The target was the core-binding domain of the tyrosine recombinase XerC from Bradyrhizobium diazoefficiens. Its site was a largely helical surface on which nonpolar side chains lay among several arginines. The binder was a nanobody of 116 residues. All structures and binding effects described here were predicted by computation, and none was measured in an experiment.

Target sequence: PSIAQEMTRWLSHLGAERRLSPKTLEAYGRDLRQCLDFLCNHWGERVTLKRFAALEATDVRAFMAMRRADDIAGRSLMRALAGLRSFGRFLE

Starting nanobody: QLQLVESGGGLVQAGGSLRLSCTASGSATFHGWFRQGPGKEREFVAVIDWSAGFWYYVDSVKGRFTISRDNAKNTLYLQMNSLKSEDTAVYYCAAYDMDSNGKAYWGKGTRVTVSS

Residues were numbered sequentially along each chain, without an antibody scheme. Each mutant was compared with its parent, the best design up to that point. All mutations were in the binder.

## A104Q

A104Q was predicted to leave the binder's hold on the target much tighter. Alanine had made no steady contact, whereas glutamine reached target M78. Elsewhere, binder E41 gained a salt bridge to target R75 and binder F44 a backbone hydrogen bond to target A73, although contacts with target Y28 were lost. The longer side chain may have helped seat this face of the nanobody. The mutant became the parent.

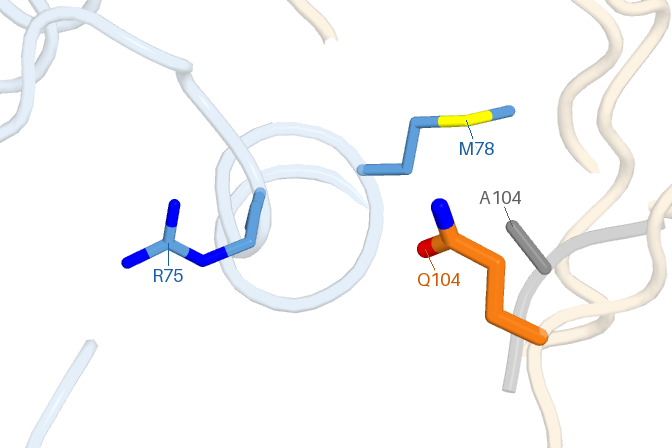
A104Q beside target R75 and M78, with the old side chain gray, the new one orange and target residues blue. Only one of the repeated predictions is pictured each time, with dashes for its possible hydrogen bonds; the text goes by what most predictions agree on, which may be fewer bonds.

## T29D+F30I

The T29D+F30I variant gained predicted affinity. Threonine had only grazed target R85, while aspartate formed salt bridges with both R85 and R89. Isoleucine kept the phenylalanine's contacts with target L81 and A82 but gave up R85. Either charge pairing or a better nonpolar fit could have been responsible, and both mutations were carried forward.

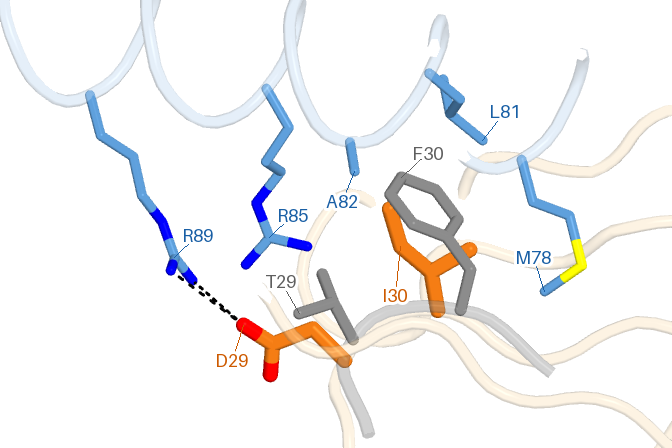
T29D and F30I with target M78, L81, A82, R85 and R89.

## F54L+N101S

The modelled complex bearing F54L+N101S was likely looser than the parent's. Leucine retained target A57, V60 and L81 but lost the ring's contact with R61. Serine lacked the asparagine's hydrogen bond to the backbone of target S21. Either loss could have mattered, and the parent stood.

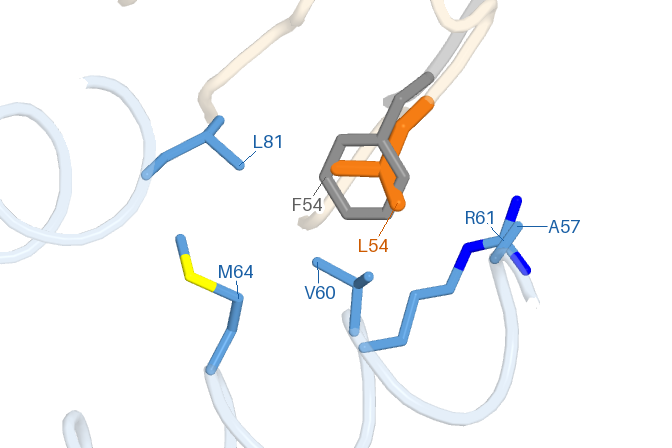
F54L with target A57, V60, R61 and L81.

## D29Q+D49E

Introducing D29Q+D49E left predicted binding about the same. Glutamine still lay against target R85 but lost the salt bridges to R85 and R89, while glutamate preserved the bridge from binder position 49 to R85. The charge at binder position 29 thus seemed dispensable, unless D49E compensated. Neither mutation was kept.

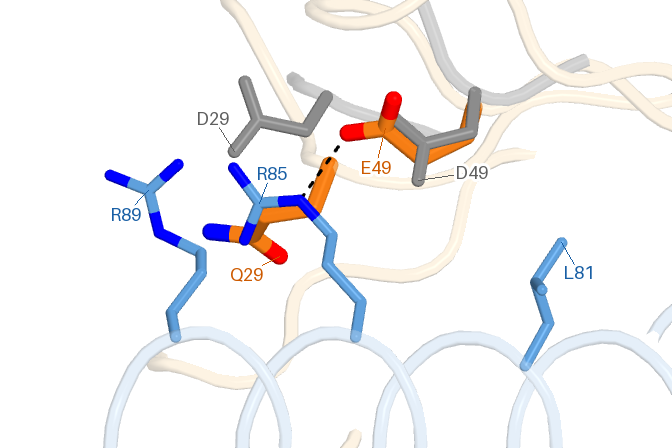
D29Q and D49E with target L81, R85 and R89.

## I30V+Y56R

After I30V+Y56R, the computed interface was plausibly far less stable. Valine still touched target L81 and A82 and added M78. Arginine lost the tyrosine's packing against target R61 and brought a positive charge close to R68. The links to target R75 and A73 also disappeared. Repulsion was a reasonable explanation, though Y56R was not tested alone.

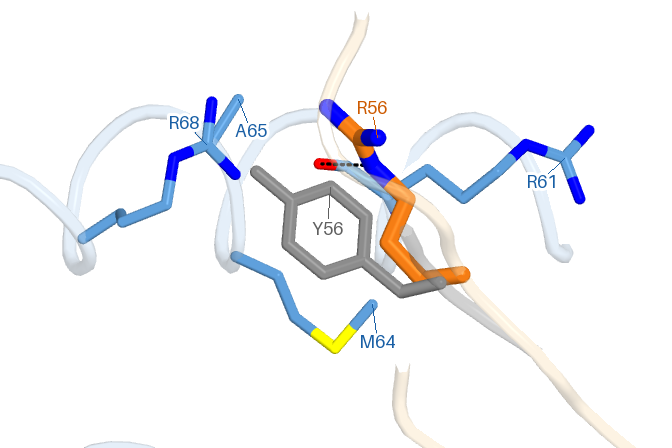
Y56R with target R61, M64, A65 and R68.

## I30G+D99E

I30G+D99E left the binder's predicted hold much looser. Glycine, having no side chain, abandoned target L81 and A82. Glutamate scarcely met target R18, with which aspartate had formed a salt bridge. Conserving the charge had not conserved the ion pair, and both losses may have contributed.

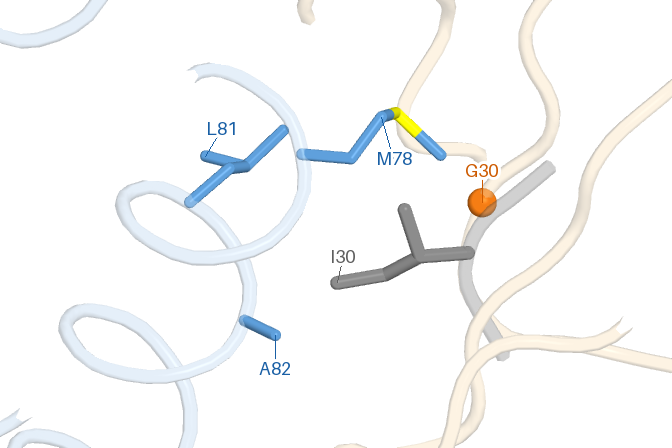
I30G with target M78, L81 and A82.

## F54Q+Y96W

The F54Q+Y96W variant was expected to lose a great deal of affinity. Glutamine made no steady contact where phenylalanine had covered target A57, V60, R61 and L81, and the links to target R75 and A73 were lost. Tryptophan reproduced the tyrosine's contacts with target Y28, M78, R79 and A82, so suspicion fell mainly on F54Q.

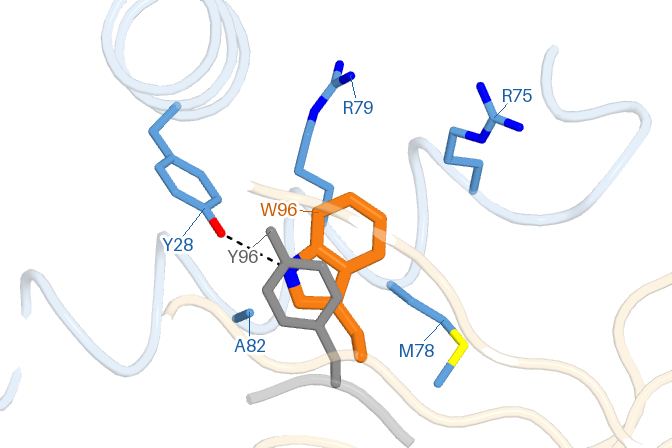
Y96W with target Y28, M78, R79 and A82.

## F54V

With F54V, the modelled complex was likely looser than with the parent. Valine touched target A57 and V60 but no longer R61 or L81, and binder V58 parted from target R68. This single mutation suggested that a small nonpolar side chain could not span the patch.

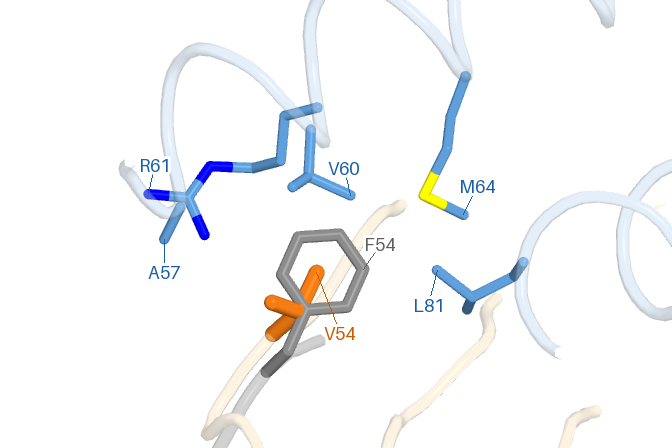
F54V with target A57, V60, R61 and L81.

## D29S+F54D

Introducing D29S+F54D sharply lowered predicted binding. The binder could not be placed reliably, so its new contacts were unknown. Serine removed the charge that had paired with target R85 and R89. Aspartate replaced a ring that had rested on a mostly nonpolar patch, where burying a charge would probably be costly.

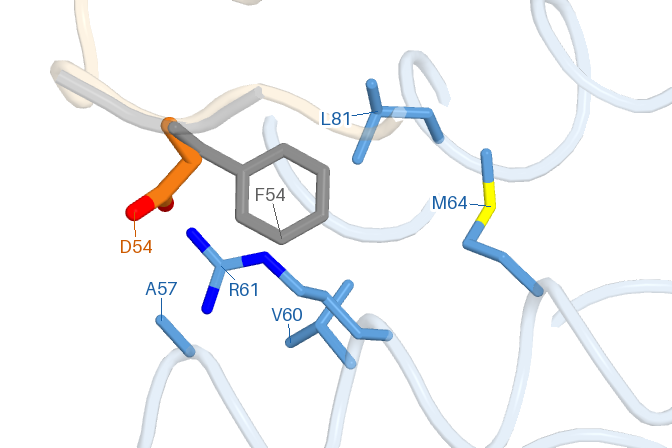
F54D laid onto the parent's pose, with target A57, V60, R61 and L81.

## S51E+W55T

The computed interface after S51E+W55T was plausibly more stable. Glutamate replaced the serine's hydrogen bond to target R85 with salt bridges to R85 and R89. Threonine lost the tryptophan's packing against target R61 but kept the backbone hydrogen bond, and binder Y56 gained a hydrogen bond to the backbone of target A65. The ion pairs offered an explanation, although neither mutation was isolated. Both entered the parent.

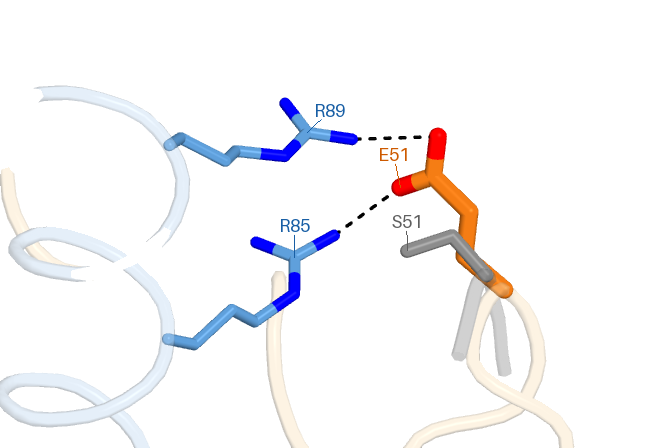
S51E with target R85 and R89.

## F54T

F54T was predicted to leave the hold far looser than the new parent's. Threonine kept none of the ring's steady contacts, and links to target R75, A73 and A65 went too. Valine, of similar shape, had cost less in the previous parent, which suggested that polarity added to the penalty for small size.

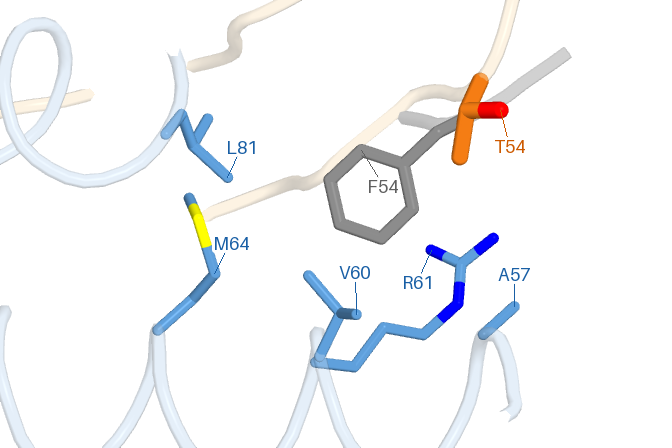
F54T with target A57, V60, R61 and L81.

## T55S

The T55S variant roughly kept the parent's predicted affinity. Both residues bonded to target R61 through the backbone, so the threonine's methyl group apparently mattered little. The parent retained threonine.

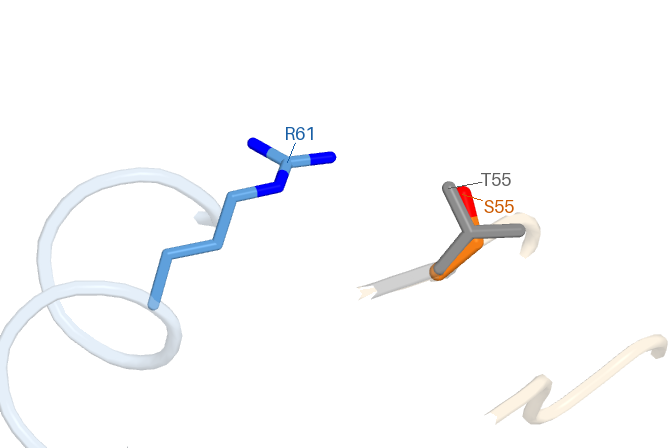
T55S with target R61.

## H31Y

The modelled complex bearing H31Y was likely no different in strength from the parent's. Histidine and tyrosine alike only brushed target M78, suggesting a peripheral position where a larger ring added little. The mutation was not kept.

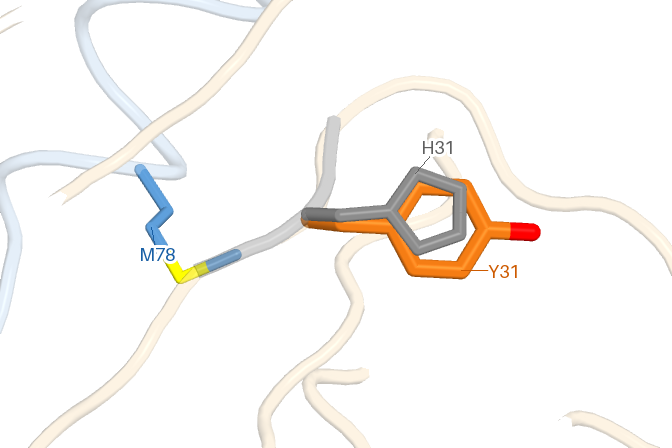
H31Y with target M78.

## I30Y+F54W

Introducing I30Y+F54W lowered predicted binding. Tyrosine met target M78, L81 and A82, as isoleucine had, while tryptophan kept V60 and L81 but lost A57 and R61. Salt bridges from binder E41 and E51 to target R75 and R85, respectively, also broke. The added bulk may have disturbed the fit at either position.

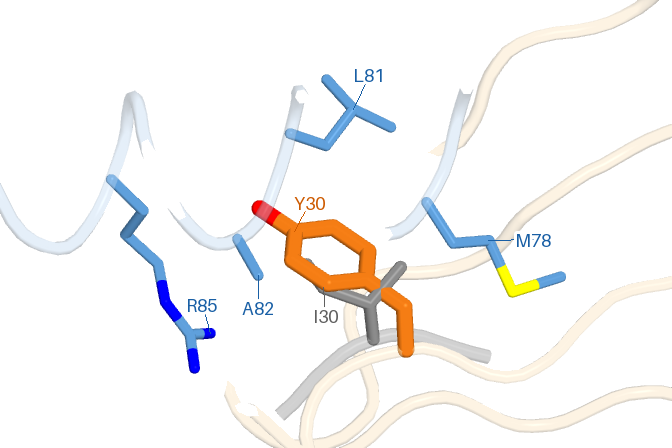
I30Y with target M78, L81, A82 and R85.

## V47W+Q104L

After V47W+Q104L, the computed interface was plausibly much less stable. Valine had touched only target L81, whereas tryptophan also reached M64, G74, L77 and M78. Leucine kept the glutamine's contact with target M78 and added R75. Yet the salt bridge to R75 and the backbone bond to target A73 vanished, so the extra packing may have displaced more useful polar interactions.

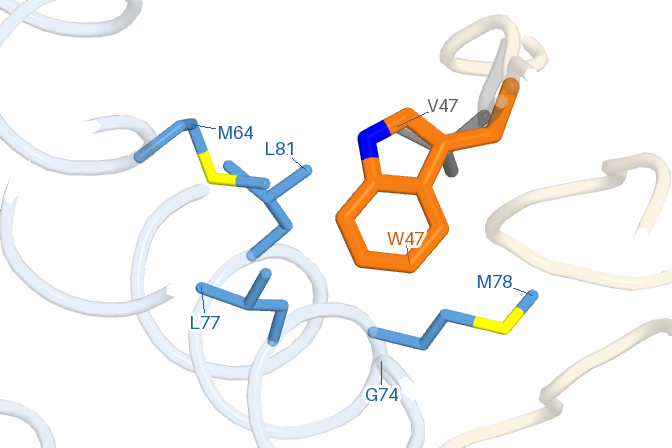
V47W with target M64, G74, L77, M78 and L81.

## H31M+M98I

H31M+M98I left the predicted hold about as it was. Binder position 31 remained at the fringe of target M78. Isoleucine lost the methionine's contacts with target L14 and A82, kept Y28 and S86, and made a backbone hydrogen bond to Y28. These changes perhaps balanced, and the parent was retained.

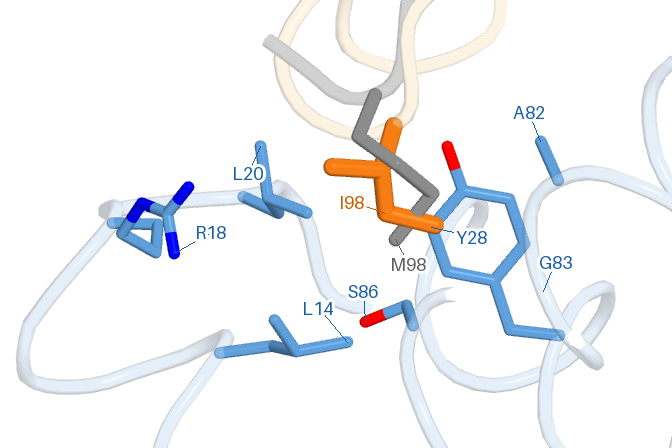
M98I with target L14, Y28, A82 and S86.

## Y56L+Y96W

The complex bearing Y56L+Y96W was predicted to be far looser than the parent's. No dependable arrangement emerged, so contacts could not explain the result. In the parent, binder Y56 had engaged target R61, M64 and the A65 backbone, while binder Y96 had engaged target Y28, M78, R79 and A82. Tryptophan had preserved the latter contacts before, but also in a poor mutant, so neither mutation could be cleared.

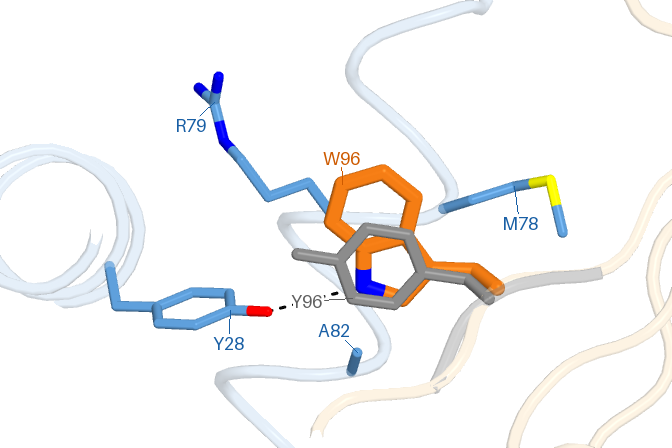
Y96W with target Y28, M78, R79 and A82.

## F54Y+M98S

The F54Y+M98S variant suffered a large loss of predicted affinity. Tyrosine kept the phenylalanine's contacts except for target R61. Serine formed hydrogen bonds with target Y28 and R89 but surrendered the methionine's packing against L14, Y28, A82 and S86. The polar bonds may have been a poor exchange, although the added tyrosine hydroxyl could also have been responsible.

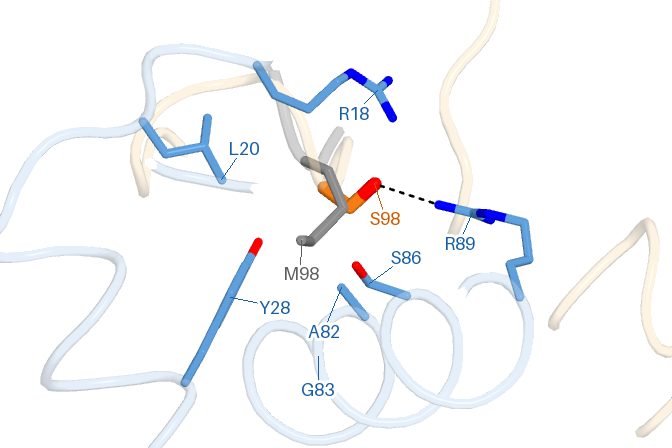
M98S with target Y28, A82, S86 and R89.

## The resulting design

The best design carried T29D+F30I+S51E+W55T+A104Q. It had a confidently modelled interface and was predicted to bind far better than the starting nanobody.

Final sequence: QLQLVESGGGLVQAGGSLRLSCTASGSADIHGWFRQGPGKEREFVAVIDWEAGFTYYVDSVKGRFTISRDNAKNTLYLQMNSLKSEDTAVYYCAAYDMDSNGKQYWGKGTRVTVSS

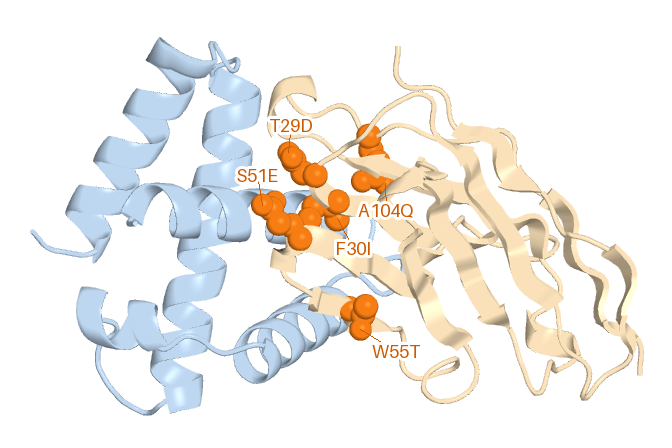
The whole final complex, with the target pale blue, the binder pale orange and side chains that differ from the start as orange spheres.

The predictions favored nonpolar cover over target M78, L81 and A82, supplied by binder residues including I30, V47 and Y96. Glutamine at binder position 104, reaching target M78, gave the only gain traceable to one mutation. Phenylalanine was preferred at binder position 54, where it spanned target A57, V60, R61 and L81, and every mutant that replaced it fared worse. Paired mutations gave less direct support for keeping binder Y56 and Y96, a medium-sized nonpolar residue at 30, and methionine or isoleucine at 98.

Around this core, the favored design set acids against arginines: binder D29, D49 and E51 at target R85, with E51 also reaching R89, binder E41 at target R75, and binder D99 at target R18. Not every charge appeared necessary, and binder positions 31 and 55 tolerated the changes tried. The predictions disfavored small or polar residues at binder position 54 and, less certainly, a positive charge near target R68, glycine at binder position 30, and added bulk that cost the links to target R75 and A73.